# Co-chaperone protein HscB homolog (Magnetococcaceae): minibinder interface notes

Target, Co-chaperone protein HscB homolog: MGDAPFCPTCNAIQPPNPKQDHFDFLGLPRGYEVDVAALESAGREWQQKLHPDRFAAKSATERRFSLEQATRLNDAMQALKDPLRRAEYLLSQSGVSRGEGTGSGAQDPMFLMEVMELREALSEVDMDADDAMDRLDSLRDQVEQHADAEVEALRSAFADMASPDVEAASVHADRLRYHQRFLEEVDRMEEQLF

Starting binder design: SKRELRRLRRTPSEVENGYVRRLKELVEGAHAAAEAAERARRAGDPEGQRRAEELMERYIQQAFALYRLFYDYQQRYREADAALQ

Structures and outcomes alike are computed here: they reflect how good each interface is predicted to be, and no experiment stands behind them.

## The acidic end and the Pro52–Leu67 surface

The first variant makes three edits to the starting design: Arg10 to Tyr and Ala30 to Glu in helix 1, and Phe64 to Trp in helix 2. Arg10 forms salt bridges with the target's Asp187, Glu190 and Glu191. Ala30 only grazes the target's Arg64, while Phe64 packs against its Pro52, Phe55, Ala56 and Leu67. The variant ranks worse, and the starting design stays the incumbent. Tyr10 has no lasting contact in the model, Glu30 gains a salt bridge with Arg64, and Trp64 swaps Ala56 for Arg63. Losing the charge pairing at position 10 may contribute, but the three edits cannot be separated.

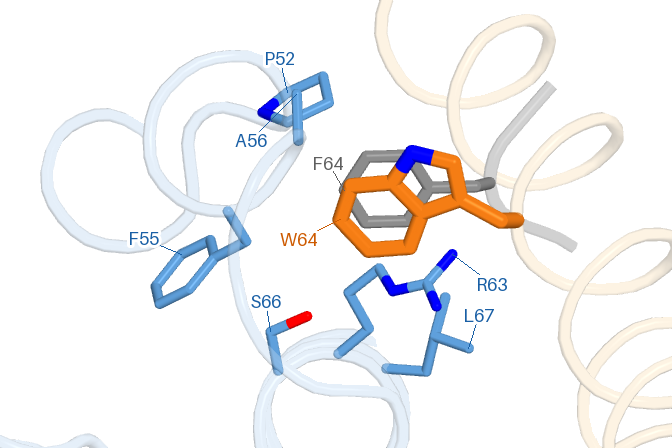
Close-up of Phe64 to Trp, with the old side chain in gray, the new one in orange and target residues including Pro52, Phe55, Arg63 and Leu67 in blue. Only one of the repeated predictions is pictured each time, with dashes for its possible hydrogen bonds; only those that persist from model to model count as bonds in the text.

The next variant has one edit, Leu23 to Phe, in the middle of helix 1. Leu23 lies near the target's Leu67, Thr71 and Asn74 without settling firmly on any of them. With Phe there, predicted affinity rises, and the edit is carried forward into a new incumbent. Phe23 now packs on the target's Leu67 and Ala70, and the binder's Ile60 also reaches Leu67. The larger aromatic ring probably covers more of this greasy surface than Leu could.

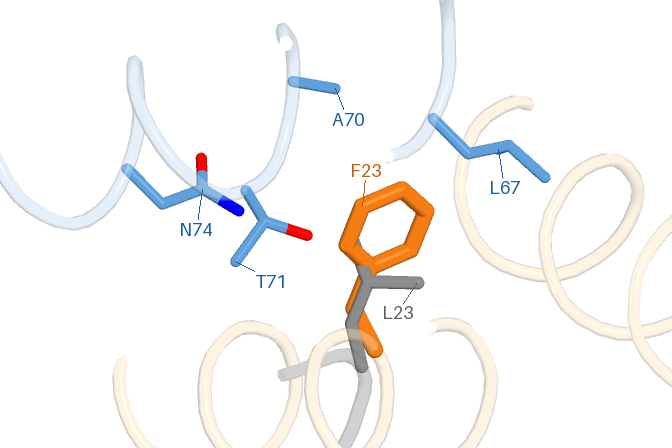
Close-up of Leu23 to Phe, with the target's Leu67, Ala70, Thr71 and Asn74.

Three edits come together next: Pro12 to Phe in helix 1, and Met56 to Glu and Phe64 to Met in helix 2. Pro12 has no steady target contact, Met56 packs on the target's Arg64, and Phe64 packs on its Pro52, Arg63 and Leu67. The model expects this variant to be a stronger binder than the incumbent, so it takes over with all three edits. Phe12 still touches nothing steadily, Met64 keeps the same three neighbors, and Glu56 forms a salt bridge with Arg64. That pairing of opposite charges is a plausible source of the gain, though no variant isolates it.

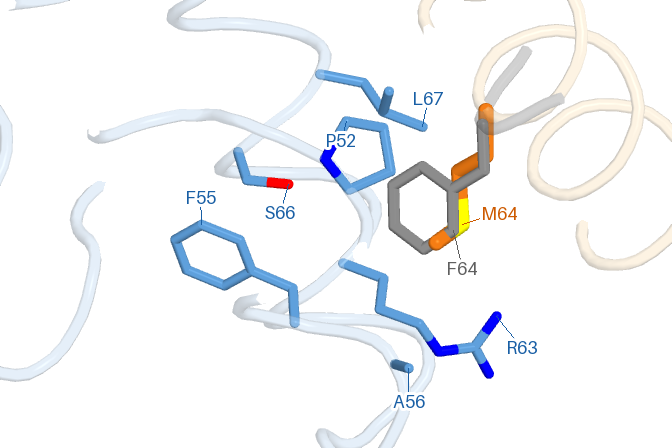
Close-up of Phe64 to Met, with target residues including Pro52, Arg63 and Leu67.

## Ala63, Tyr67 and the target's Leu67

Ala63 to Gly is a lone edit in helix 2, where the Ala methyl packs on the target's Leu67. The variant ranks about level with the incumbent, which stays. Gly63 makes only slight contact with Leu67, and the binder's Lys24 loses its salt bridge with the target's Asp75. The methyl group is small, so its removal probably gives up little.

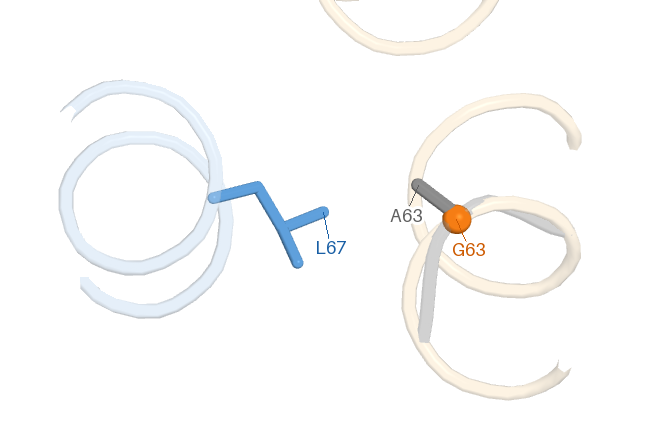
Close-up of Ala63 to Gly, with the target's Leu67.

Another variant edits helix 2 at three places: Ala63 to Ile, Tyr67 to Trp and Gln74 to His. Ala63 again sits on the target's Leu67. The side chain of Tyr67 hydrogen-bonds to the backbone of the target's Gln47 and packs on its His51, Pro52 and Ala70, while Gln74 hydrogen-bonds to Gln47. This one is far less likely to bind, by the model, and the incumbent holds. Ile63 stays on Leu67, His74 keeps its hydrogen bond, and Trp67 drops the Gln47 bond but packs on Leu50, Pro52, Ser66, Leu67 and Ala70. Elsewhere, the binder's Val27 loses Leu67 and Glu68. The added bulk at 63 and 67 may push the helices out of place, but the edits cannot be told apart.

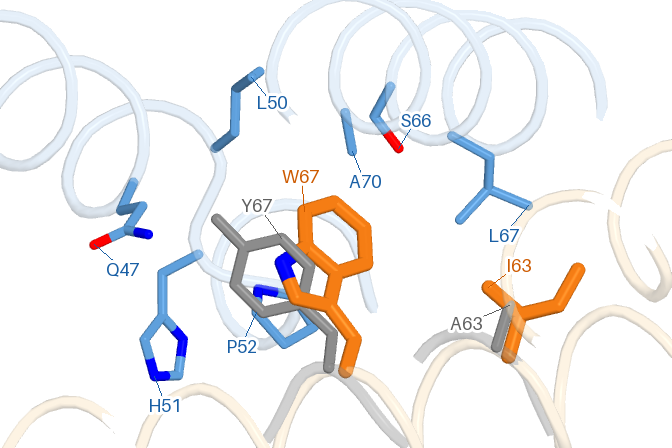
Close-up of Tyr67 to Trp and Ala63 to Ile, with target residues including Gln47, Pro52, Leu67 and Ala70.

## The Asp75 side and the Arg44 edge

Lys24 to Arg is made alone in helix 1. Lys24 packs on the target's Thr71 and forms a salt bridge with its Asp75. Predicted affinity is essentially unchanged, and the incumbent remains. Arg24 keeps the salt bridge but no longer packs on Thr71. Both side chains carry a positive charge, which probably explains the even result.

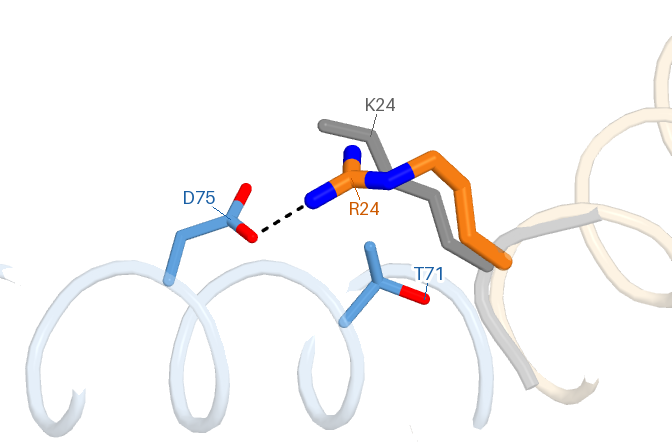
Close-up of Lys24 to Arg, with the target's Thr71 and Asp75.

The same Lys24 to Arg edit returns with Val20 to Ile, also in helix 1, and Arg78 to Leu near the end of helix 2. Val20 packs on the target's Asn74 and Gln78. Arg78 hydrogen-bonds to Gln47 but lies against Arg44, another positive charge. The model sees no real difference from the incumbent, which is kept. Ile20 holds both of Val20's contacts, Arg24 keeps its salt bridge, and Leu78 scarcely meets Arg44. Losing the hydrogen bond at 78 may be offset by removing the clash of like charges.

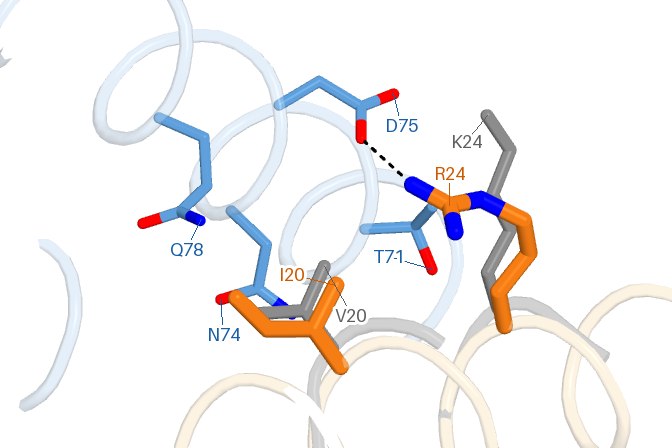
Close-up of Val20 to Ile and Lys24 to Arg, with the target's Thr71, Asn74, Asp75 and Gln78.

The next variant turns the charge around with Lys24 to Glu, and adds Ala34 to Met in helix 1 and Arg78 to Asn in helix 2. Ala34 packs on the target's Arg64; Lys24 and Arg78 have the contacts already described. It ranks on a par with the incumbent, so nothing is carried forward. Glu24 still packs on Thr71 but now sits near the like-charged Asp75, Met34 stays on Arg64, and Asn78 has no steady contact. The contacts alone do not explain why reversing the charge at 24 costs so little.

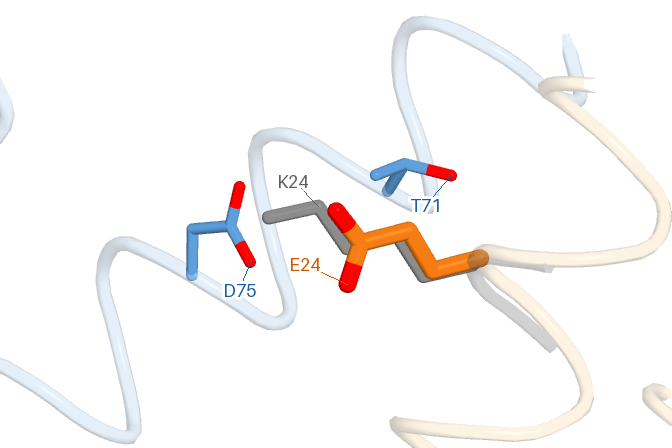
Close-up of Lys24 to Glu, with the target's Thr71 and Asp75.

## The Gln47–Pro52 corner and the middle of helix 1

Tyr67 to Asp replaces an aromatic ring with a small acid at the helix 2 position that faces the target's Gln47, His51, Pro52 and Ala70. The variant is expected to bind about as well as the incumbent, which stays in place. Asp67 packs only on Pro52, while the binder's Tyr19 gains a hydrogen bond and packing with Asn74. Those new contacts may make up for some of the loss.

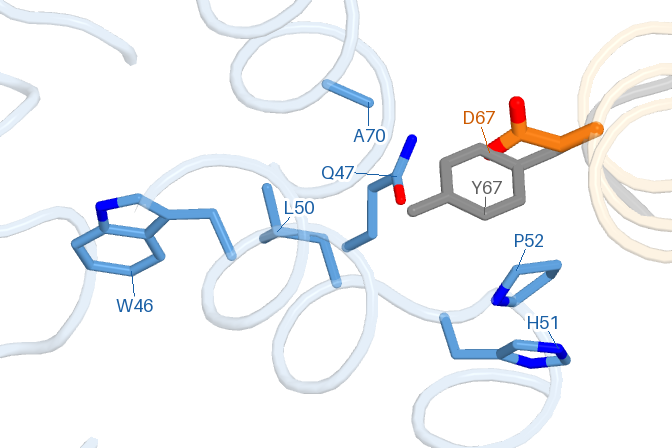
Close-up of Tyr67 to Asp, with target residues including Gln47, His51, Pro52 and Ala70.

Three edits follow: Arg7 to Glu and Phe23 to Trp in helix 1, and Ala63 to Pro in helix 2. Arg7 forms a salt bridge with the target's Glu191, Phe23 packs on its Leu67, Ala70 and Thr71, and Ala63 packs on Leu67. Predicted affinity falls sharply, and the incumbent is unchanged. Glu7 finds no steady partner, Trp23 keeps only a hydrogen bond to Thr71, and Pro63 still touches Leu67. Proline fits poorly inside a helix, and Glu7 puts negative charge near an acidic patch, so any of the three edits could be to blame.

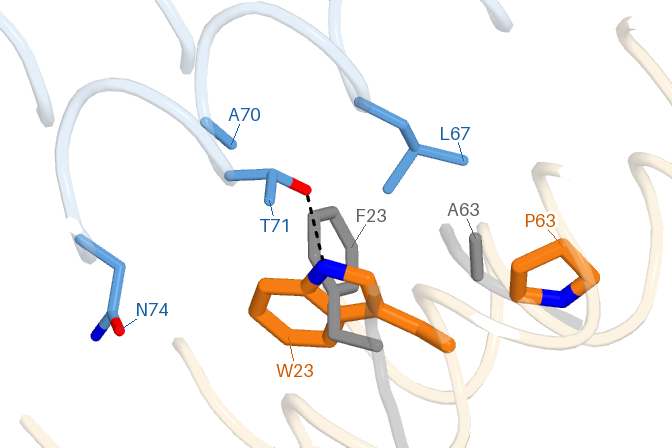
Close-up of Phe23 to Trp and Ala63 to Pro, with the target's Leu67, Ala70, Thr71 and Asn74.

Arg6 to Met is a single edit near the start of helix 1. Arg6 forms salt bridges with the target's Asp137 and Glu190, yet also packs on Arg140, which shares its charge. The variant comes out level with the incumbent in predicted binding, and the incumbent stays. Met6 keeps only the packing on Arg140. Shedding the repulsion from Arg140 may balance the lost salt bridges.

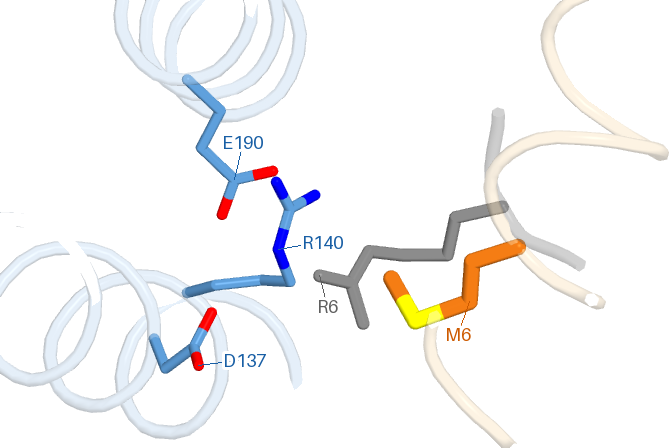
Close-up of Arg6 to Met, with the target's Asp137, Arg140 and Glu190.

Val20 to Ile now appears with two helix 2 edits, Met64 to Phe and Tyr67 to Phe. Val20 packs on the target's Asn74 and Gln78, Met64 on its Pro52, Arg63 and Leu67, and Tyr67 covers the Gln47–Pro52 corner. By the model, this trio is neither more nor less likely to bind, and the incumbent is retained. Ile20 and Phe64 keep their predecessors' contacts. Phe67 loses the hydrogen bond to Gln47's backbone but packs on Gln47, His51, Pro52 and Ala70. Similar greasy packing probably accounts for the similar rank.

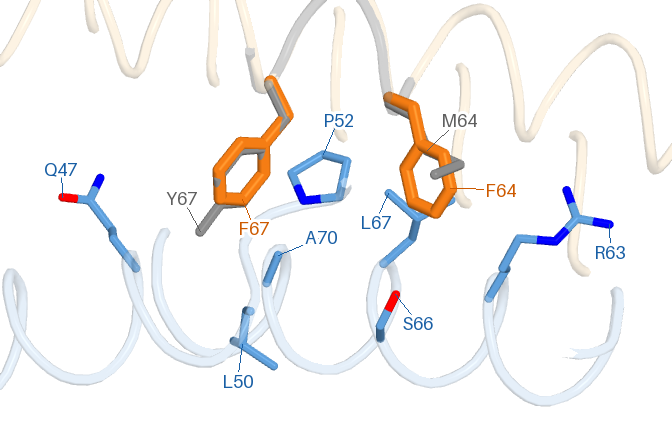
Close-up of Tyr67 to Phe and Met64 to Phe, with target residues including Gln47, Pro52, Arg63, Leu67 and Ala70.

## The charged rim

Glu16 to Leu stands alone in helix 1, where Glu16 forms a salt bridge with the target's Lys81. Predicted affinity holds steady, and the incumbent keeps its place. Leu16 gives up the salt bridge and packs on Gln78 instead. One modest contact seems to stand in for another.

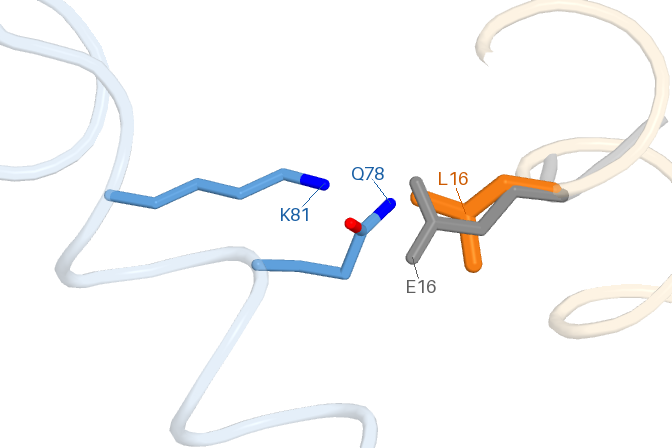
Close-up of Glu16 to Leu, with the target's Gln78 and Lys81.

Three arginines change together: Arg3 to His and Arg10 to Tyr in helix 1, and Arg68 to Val in helix 2. Arg3 packs on the target's Met133, Glu190 and Phe194. Arg10 packs on and forms salt bridges with Asp187 and Glu191, and Arg68 packs on Pro52 and pairs with Asp53. The variant ranks much the same as the incumbent, which stays. His3 packs on Met133 and Asp137 and hydrogen-bonds to Asp137, Tyr10 still packs on Asp187 and Glu191, and Val68 keeps Pro52. The packing that survives at all three sites may compensate for the lost charge.

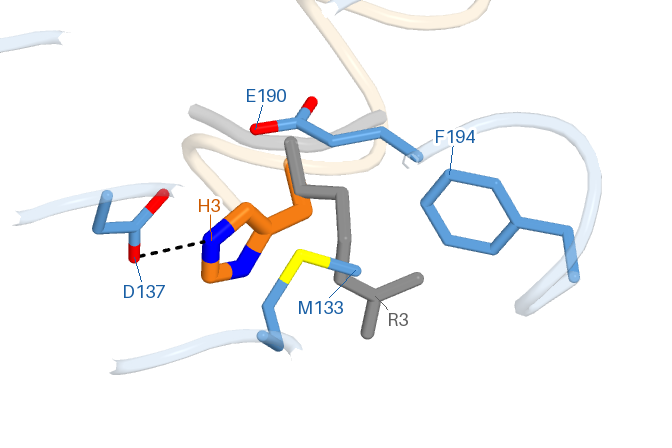
Close-up of Arg3 to His, with the target's Met133, Asp137, Glu190 and Phe194.

Arg78 to Met tests the end of helix 2 by itself. As before, Arg78 hydrogen-bonds to the target's Gln47 while crowding its Arg44. No meaningful change in predicted binding results, and the incumbent stands. Met78 makes only a glancing contact with Arg44. Here too, relief from like charges may offset the lost hydrogen bond.

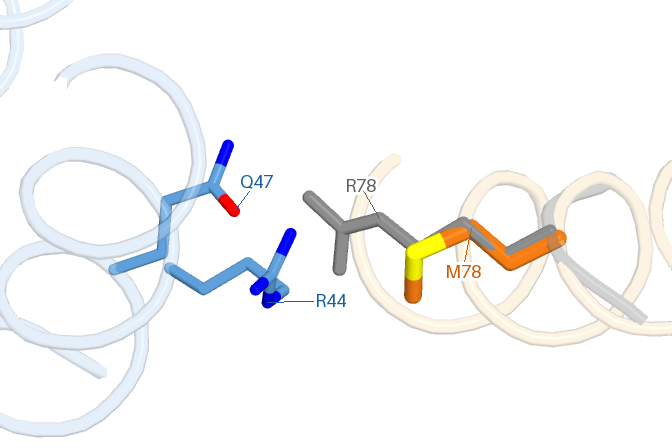
Close-up of Arg78 to Met, with the target's Arg44 and Gln47.

## Helix 2 against Arg63, Arg64 and Leu67

Glu56 to Leu, Ile60 to Ala and Ala63 to Val fall on neighboring turns of helix 2. Glu56 forms a salt bridge with the target's Arg64. Ile60 packs on Ala60, Arg63, Arg64 and Leu67, and Ala63 packs on Leu67. The model expects a much weaker binder, and the incumbent remains. Neither Leu56 nor Ala60 has a steady contact, Val63 still meets Leu67, and the binder's Phe23 and Val27 both lose Leu67. Losing a charge pair and a large greasy side chain together is a likely cause, with their shares unknown.

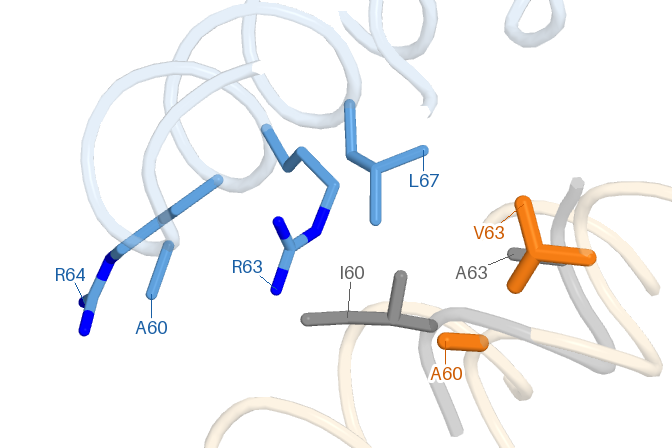
Close-up of Ile60 to Ala and Ala63 to Val, with the target's Ala60, Arg63, Arg64 and Leu67.

Lys24 to Arg and Tyr67 to Phe are next combined with Val27 to Ala in helix 1. Val27 packs on the target's Leu67 and Glu68; the other two residues have their usual partners. The result is a predicted tie, and the incumbent carries on. Arg24 keeps both Thr71 and Asp75, Ala27 keeps Leu67 only, and Phe67 trades its hydrogen bond for packing that includes Gln47 and Leu50. Most of the greasy contact survives, which probably explains the tie.

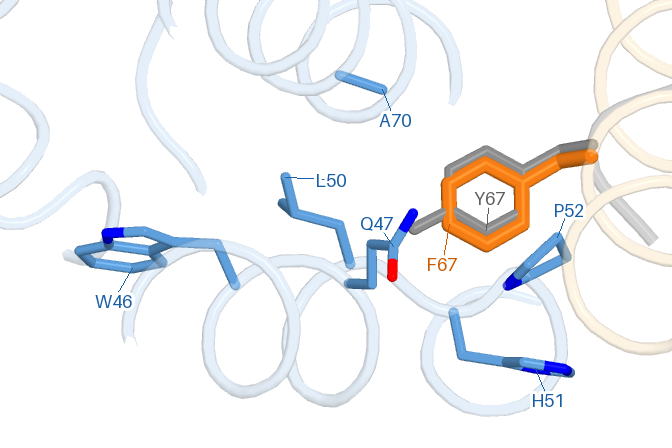
Close-up of Tyr67 to Phe, with target residues including Gln47, Leu50, His51, Pro52 and Ala70.

Tyr67 to Val is a lone edit at the same corner, replacing the ring and its hydroxyl with a small branched side chain. It neither gains nor loses appreciably in predicted affinity, so the incumbent is kept. Val67 packs on Pro52 alone, without the hydrogen bond to Gln47's backbone or the contacts with His51 and Ala70. The lost contacts do not explain the unchanged rank.

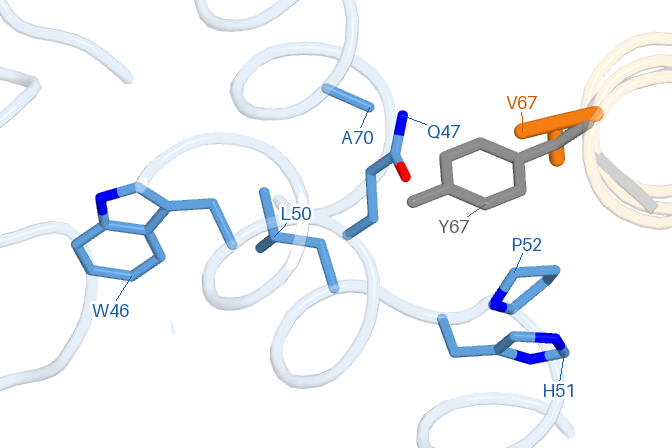
Close-up of Tyr67 to Val, with target residues including Gln47, His51, Pro52 and Ala70.

## The best design

The best design is the incumbent that carries Leu23 to Phe, Pro12 to Phe, Met56 to Glu and Phe64 to Met. It ranks far better than the starting design, and its interface is predicted with confidence.

Best binder design: SKRELRRLRRTFSEVENGYVRRFKELVEGAHAAAEAAERARRAGDPEGQRRAEELEERYIQQAMALYRLFYDYQQRYREADAALQ

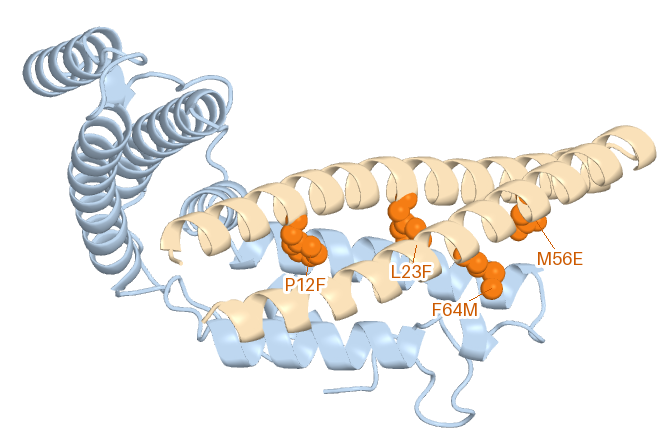
The whole final complex, with the target in pale blue, the binder in pale orange and the side chains that differ from the start as orange spheres.

## What this target wants from a binder

The predictions favor two binder helices closing over the target's Leu67, with greasy side chains at the center. Position 23 is the clearest case: Phe improves on Leu by itself, while Trp appears only in a variant that ranks far worse. Ile60 spans Ala60, Arg63, Arg64 and Leu67, and its one replacement, Ala, also comes in a much weaker combination. Position 64 accepts Met or Phe in company, but Trp there belongs to a variant that ranks worse.

Position 63 is best kept small. Gly matches Ala, whereas Ile, Val and Pro each occur only in combinations that fall sharply, so their own effects remain unproven.

Charge should complement the target. Glu at 56 suits Arg64, though its share of the gain is not isolated. The arginines near the start of helix 1 face an acidic patch, but Arg6 can become Met alone, and Arg3 and Arg10 can change together when packing persists. Acid at position 7 is a risk, seen only in company.

Other positions look forgiving. Position 67 tolerates Phe, Val and even Asp, position 24 accepts either charge, and positions 16 and 78 can lose theirs. Contacts there are poor guides to predicted strength, so the predictions favor protecting the Leu67 center first and avoiding added bulk or lost packing around it.